The surface this binder covers is a mostly helical patch on a co-chaperone DjlA N-terminal domain-containing protein from Roseobacteraceae, where aromatic and aliphatic side chains lie among acidic ones. All structures and binding outcomes here are computed, and none has been measured.

The target: MGSIVQTALTLEDKRAGREHRESLVAFFVKSRQHEAWPEDKASDDPQFVLAIPLLVIAGSNSPGERDVDQLVQLLKISPIFRGYPEDELQSLIHDCVQAKSEMNVEQTCANVSESLSLPLRETALSLAMQVVLIDGSYDEIEHDKLFEIAMALGIESDRFLHMFEVLVILHRTLD

The starting binder, with 67 residues and two helices: SRPETPDEAVARVIRENGSENRAHDRKLKEILEAGHGVDSPEYQEAKAAFRAFFFKLFLKLMEAMRQ

Here is the predicted structure of the unmutated complex.
């Protein structure tokens, strides 16, 4: 770690990581402020999937530390977030949840759809479904959000039901 | 005969409701293909009907999961 070349590579890695985190935060903030994500910044960044489960968590009346911790645990085992430090994930999610505006489902889903392929949009929706299932306090409000999100992401209802069935199998309790 | 497991109950609910679910989805697509926008009364009425159906389906799935 003492060579000039190795030090320069380490500084570039830290700069790139900071810029990536800032891009994720900006993506979510602009979506909440009814702002389209710029086309010249459009990229297939898989970590933008995070915006969809955040709609569920941040849209609750009183999102708590448990909601943040549960999402962090889901992300830790996701290949998309492999190598993302847990404490940085927690800080990122906490910052996104602390935004003070009403959730803009339509703009968030439009920005996600512009940036992500259908398979990644399905990944994003499945993360939101898992948040609902793990929380255990499913209600009509959470259902309406999942339905609206699926429609806004262009995910067919048969596909939605298949995804839900698989996740129910994953989360069932034994009698 | 053996009691239905939660897995079997969920699969049955999805199977029994799949045709109606697809019919609702197809109705929305037909309205858009006819040139109505998502803000049109025709689309909003069909969307509300689909949402109501889908909510009942979801409740059946959640109930089946608790079995």
């Amino acid at each position: 770690m003492g060579s000039i070349v190795q030090t320069a590579l380490t500084l570039e890695d830290k700069r790139a990581g900071r810029e990536h985190r800032e891009s994720l935060v900006a993506f979510f903030v602009k979506s909440r402020q009814h702002e389209a994500w710029p086309e010249d910044k459009a990229s297939d960044d898989p970590q933008f999937v995070l915006a969809i489960p955040l709609l569920v968590i941040a849209g609750s009346n009183s999102p708590g530390e448990r909601d943040v911790d549960q999402l962090v645990q889901l992300l830790k085992i996701s290949p998309i977030f492999r190598g993302y430090p847990e404490d940085e994930l927690q800080s990122l999610i906490h910052d996104c949840v602390q935004a003070k505006s009403e959730m803009n489902v339509e703009q968030t889903c439009a920005n996600v759809s512009e940036s992500l392929s259908l398979p990644l949009r399905e990944t994003a929706l499945s993360l939101a479904m898992q948040v609902v299932l793990i929380d255990g306090s499913y209600d009509e409000i959470e259902h309406d959000k999942l339905f609206e999100i699926a429609m806004a992401l262009g995910i067919e209802s048969d596909r939605f039901l298949h995804m839900f069935e698989v996740l129910v199998i994953l989360h069932r309790t034994l009698d | 005969s053996r009691p239905e497991t939660p897995d079997e109950a969920v699969a049955r609910v999805i199977r029994e409701n799949g045709s109606e679910n697809r019919a609702h989805d197809r109705k929305l697509k037909e309205i858009l293909e006819a040139g109505h926008g998502v803000d049109s009364p025709e689309y909003q009425e069909a969307k509300a009907a689909f949402r109501a159906f889908f909510f009942k389906l979801f409740l059946k799935l959640m109930e089946a999961m608790r079995q």

Each candidate is built on and compared with the reference, the best design so far. At first that is the starting binder, which has no reliable modelled position on the target.

Problem: Binder Ala11, in helix 1, has no dependable contacts. What does Ala11 to Ile do for predicted binding?

Solution: Nothing. The larger side chain leaves the placement uncertain, and the reference stays.

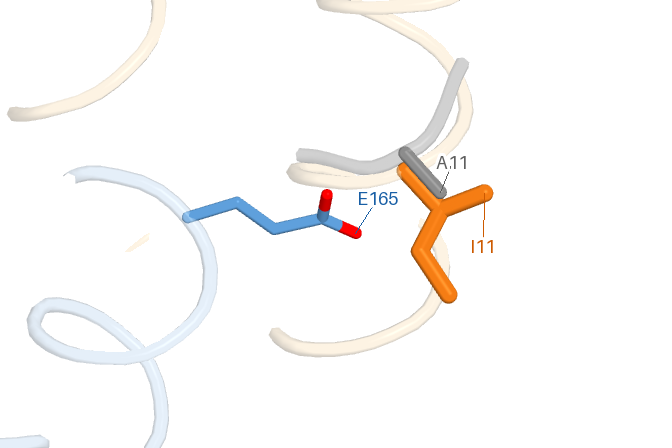
Ala11 to Ile near target Glu165, with the old side chain gray, the new one orange and target residues blue. Here and below, any dashes link polar atoms that lie close in one sampled model; the description keeps to bonds found in a majority of the models.

Problem: Binder Met65, near the end of helix 2, also lacks dependable contacts. What verdict would you give Met65 to Leu?

Solution: Favourable; predicted binding goes up. The binder now docks convincingly, with Leu65 against target Val168. Branched, less flexible leucine may fit that hydrophobic spot better. This becomes the reference.

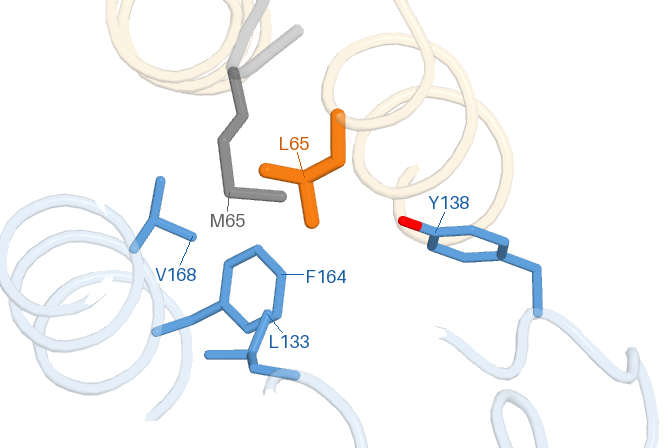
Met65 to Leu, with target Leu133, Tyr138, Phe164 and Val168.

Problem: Binder Asp25, in helix 1, sits near the like-charged target Glu156. True or false: Asp25 to Gln boosts predicted affinity.

Solution: False; it goes down. Gln25 hydrogen-bonds to the backbone of target Ser157, but the binder shifts. Despite gains elsewhere, its Val10 loses target Phe164, and its Phe58 loses Leu146 and Phe160. That lost packing may outweigh the relief from repulsion.

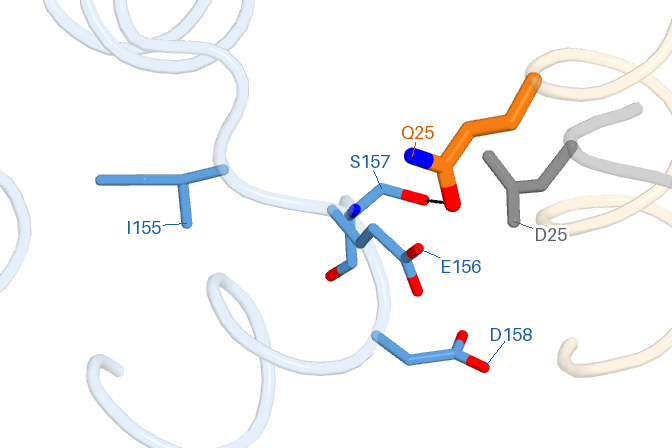
Asp25 to Gln, with target Glu156, Ser157 and Asp158.

Problem: Asp25 is still beside target Glu156, and binder Leu59, in helix 2, rests on Glu140. Does pairing Asp25 to Gly with Leu59 to Met help or hurt?

Solution: Neither, in the prediction. Gly25 has no lasting contact, and Met59 only grazes target Glu140 and His143. Either both changes matter little or they cancel.

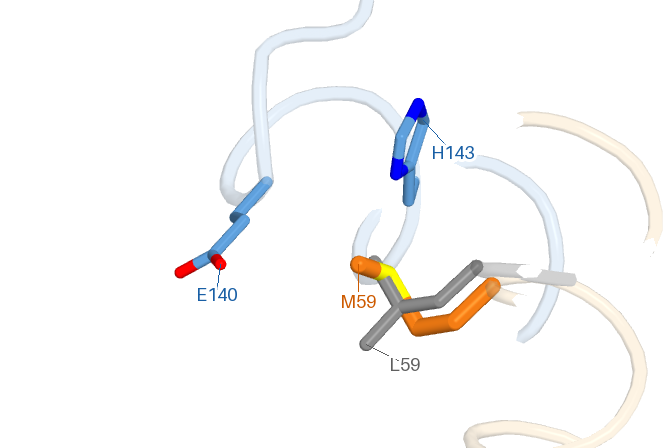
Leu59 to Met, with target Glu140 and His143.

Problem: Binder Phe54, in helix 2, nestles among target Phe147, Ser157, Phe160 and Leu161. What verdict describes the predicted effect of Phe54 to Tyr?

Solution: Decline. The binder no longer has a reliable placement. This largely hydrophobic pocket probably accommodates the added hydroxyl poorly.

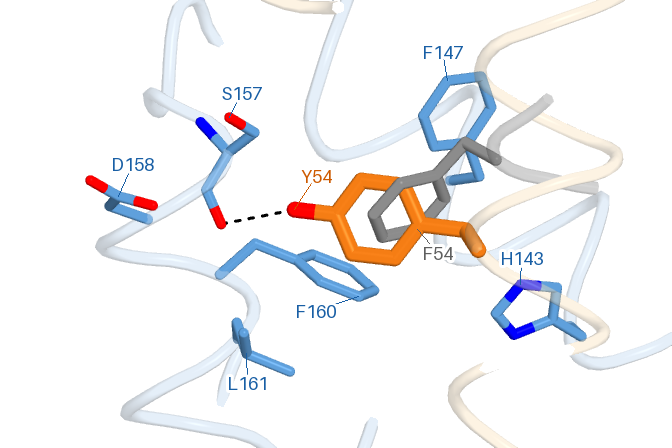
Phe54 to Tyr, with target Phe147, Ser157, Phe160 and Leu161.

Problem: Binder Arg22, in helix 1, leans on target Asp158. What is the verdict on Arg22 to Gln?

Solution: Neutral; predicted binding is flat. Gln22 hydrogen-bonds to the same aspartate, so a positive charge seems optional here.

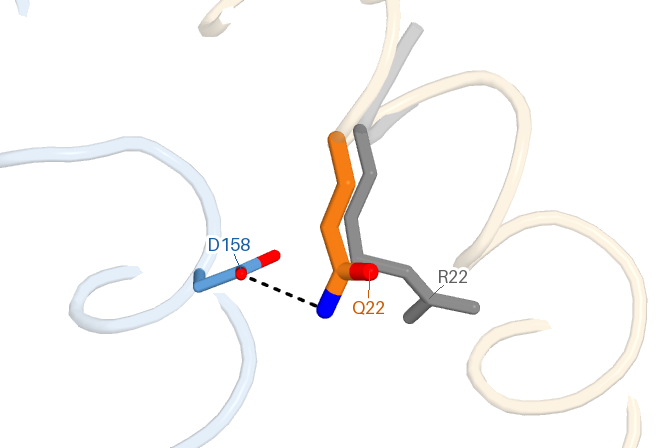
Arg22 to Gln, with target Asp158.

Problem: Binder Lys29, in helix 1, forms a salt bridge with target Glu156, while Met62, in helix 2, touches Tyr138, His143 and Phe164. True or false: Lys29 to Arg plus Met62 to Gly raises predicted affinity.

Solution: True, and by a lot. Both new residues only brush the target. However, binder Phe58 trades contacts with Leu146 and Phe164 for packing on Glu140 and a backbone hydrogen bond to Tyr138, and binder Asp25 bonds to Ser157. Removing methionine may let helix 2 settle better, though this pair cannot apportion the credit. Both changes enter the reference.

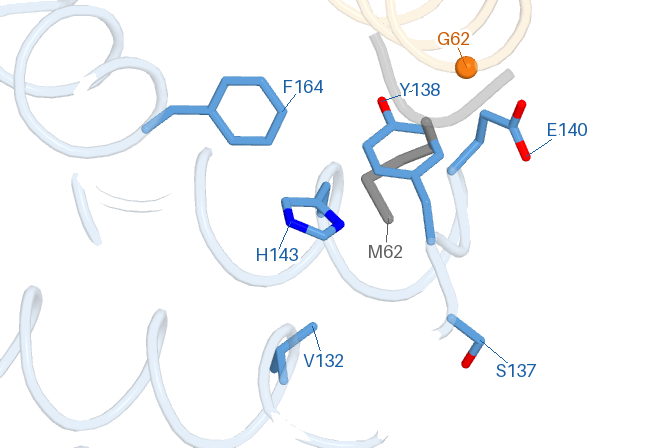
Met62 to Gly, with target Tyr138, Glu140, His143 and Phe164.

Problem: Binder Asn21, in helix 1, hydrogen-bonds to target Ser157 and Asp158. Binder Phe58, besides its bond to Tyr138, contacts Glu140, His143, Asp144, Phe147 and Phe160. Does Asn21 to Asp with Phe58 to Met help or hurt?

Solution: It hurts predicted binding. Asp21 keeps only Ser157, and Met58 lies against Tyr138, Phe160 and Phe164. The binder shifts, breaking the salt bridge from its Asp7 to target Arg172. Methionine may be a poor substitute for the broad ring, but either change could be responsible.

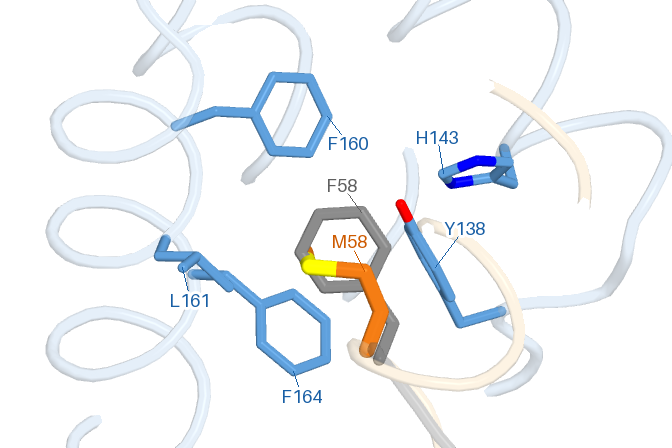
Phe58 to Met, with the old binder overlaid on the new pose, near target Tyr138, Phe160 and Phe164.

Problem: Binder Asp25 now bonds to target Ser157, still close to Glu156. What is the predicted consequence of Asp25 to Gln on this reference?

Solution: None. Gln25 touches Glu156 and bonds to the Ser157 backbone, apparently an even trade. The same change was costly earlier, so its effect seems to depend on how the rest of the binder sits.

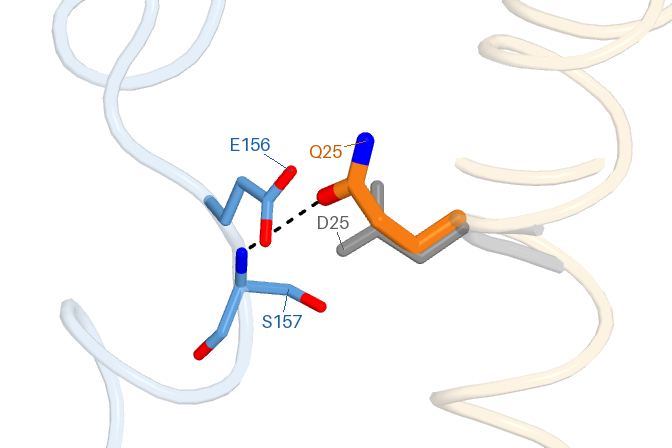
Asp25 to Gln, with target Glu156 and Ser157.

Problem: Binder Asn21 bonds to both Ser157 and Asp158 on the target. How would you judge Asn21 to Asp alone?

Solution: Neutral; predicted binding holds level. Asp21 drops the bond to Asp158, and binder Asp25 lets go of Ser157. Those bonds look dispensable, which points to Met58 as the cause of the earlier decline.

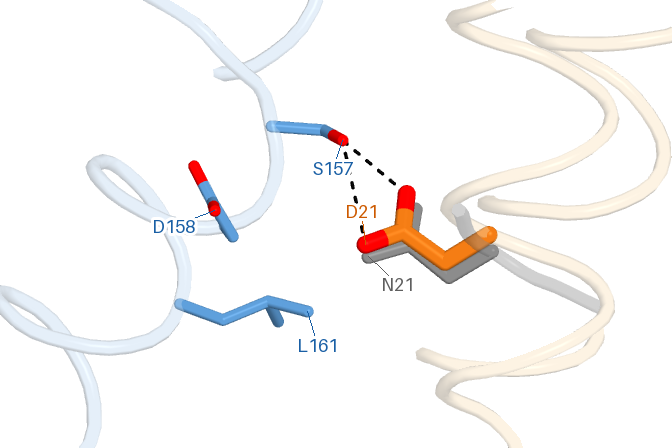
Asn21 to Asp, with target Ser157, Asp158 and Leu161.

Problem: Binder Asn21 has those same two partners, and Gly62 skims target Tyr138 and Glu140. True or false: Asn21 to Asp plus Gly62 to Met strengthens predicted binding.

Solution: False; it falls sharply. Asp21 again keeps only Ser157. Met62 reaches Tyr138 and Phe164, but binder Arg51 loses target Met151 and binder Phe55 loses Asp144. Since Asp21 alone is tolerated, methionine is the likely cause.

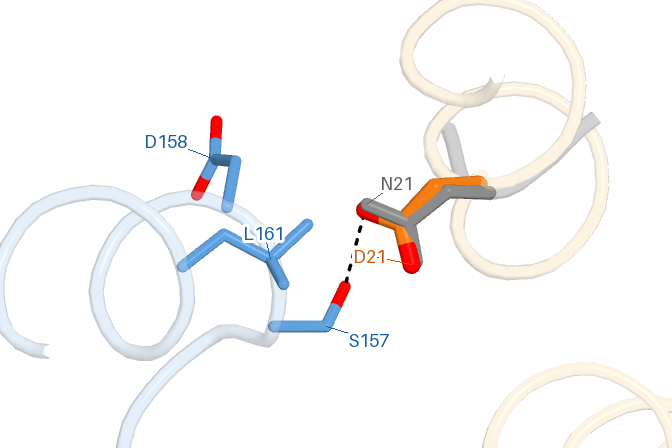
Asn21 to Asp, with target Ser157, Asp158 and Leu161.

Problem: Binder Leu28, in helix 1, just reaches target Met151, while Phe58 spans the patch from Tyr138 to Phe160. Does Leu28 to Lys with Phe58 to Tyr help or hurt?

Solution: It hurts predicted binding badly, and no trustworthy placement remains. The hydroxyl may crowd the site, or lysine may disturb the binder's own packing. The pair cannot separate these possibilities.

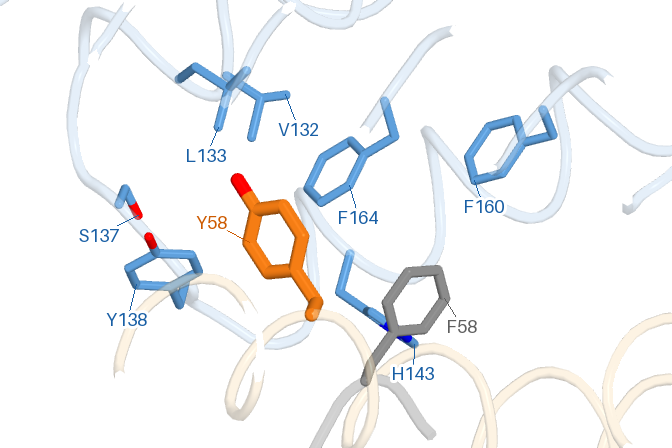
Phe58 to Tyr, with target Tyr138, His143, Phe160 and Phe164.

Problem: Binder Gly62 makes only glancing contact with target Tyr138 and Glu140. Which word sums up the predicted effect of Gly62 to Met alone?

Solution: Decline, and a steep one. Met62 presses on Tyr138, His143 and Phe164, but binder Phe58 loses its bond to Tyr138, and binder Arg51 leaves Glu148 and Met151. With Arg29 still present, this ties the earlier gain to glycine, which probably gives the helix room to seat.

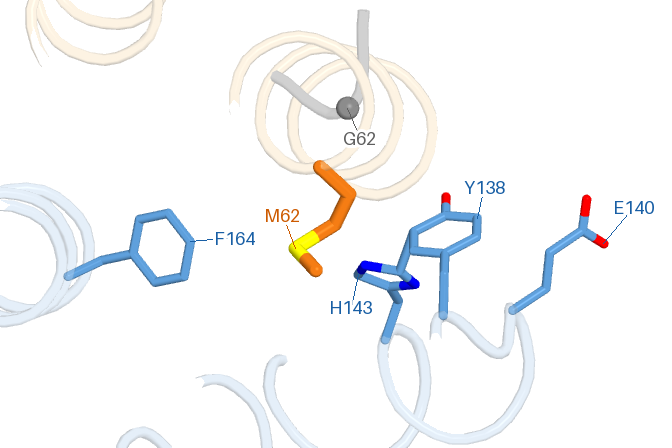
Gly62 to Met, with target Tyr138, Glu140, His143 and Phe164.

Problem: In helix 2, binder Lys47 rests on target Met151, and Gly62 lies lightly by Tyr138 and Glu140. What verdict does Lys47 to Trp with Gly62 to Asn earn?

Solution: Strongly unfavourable; predicted binding drops. Trp47 adds contact with Phe147, and Asn62 touches Tyr138 and hydrogen-bonds to Glu140. Yet binder Phe58 again loses its bond to Tyr138. That fits crowding at position 62, though tryptophan may share the blame.

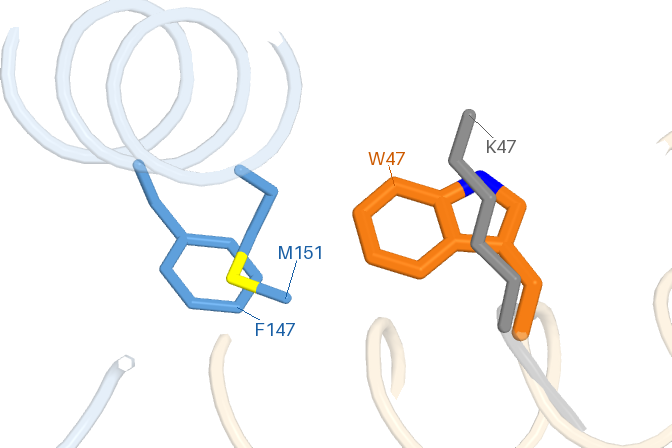
Lys47 to Trp, with target Phe147 and Met151.

Problem: Binder Arg22 touches target Asp158, and Phe54 fills the pocket by Phe147, Phe160 and Leu161. True or false: Arg22 to Glu plus Phe54 to Leu improves predicted affinity.

Solution: False; it drops steeply, and the docking becomes uncertain. Glutamate may repel Asp158 and leucine may underfill the pocket, but neither is tested alone.

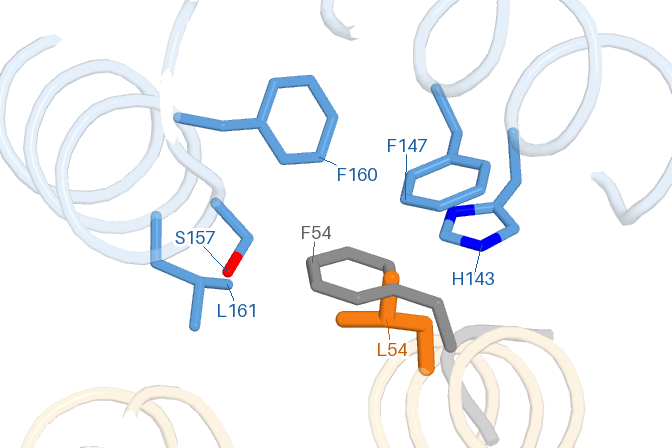
Phe54 to Leu, with target Phe147, Ser157, Phe160 and Leu161.

The best design carries Met65 to Leu, Lys29 to Arg and Met62 to Gly. It has a confidently modelled interface and is predicted to bind far better than the start.

Its sequence: SRPETPDEAVARVIRENGSENRAHDRKLREILEAGHGVDSPEYQEAKAAFRAFFFKLFLKLGEALRQ

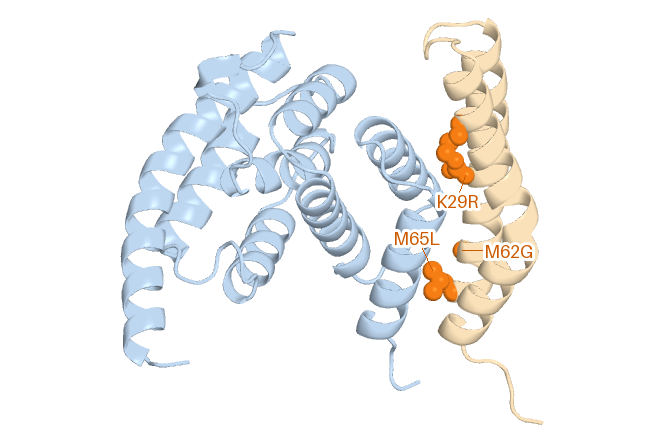
The final complex, with the target pale blue, the binder pale orange and the changed side chains as orange spheres.

The predictions favor a hydrophobic face on helix 2, with phenylalanines at binder positions 54 and 58 against target Phe147 and Phe160, and leucine at 65 against Tyr138 and Val168. At 62 they favor glycine, which seems to leave space for Phe58 to bond to Tyr138. Binder Val10 and Ile14 extend the packing to Phe164 and Leu161. Salt bridges join binder Asp7, Arg51 and Arg66 to target Arg172, Asp144 and Glu140, respectively, although their individual value is untested.

Polar positions 21, 22 and 25 tolerate some changes but show no predicted gain. The things to avoid are bulk at 62, tyrosine at 54 and, on the weaker evidence of paired changes, other replacements for either phenylalanine.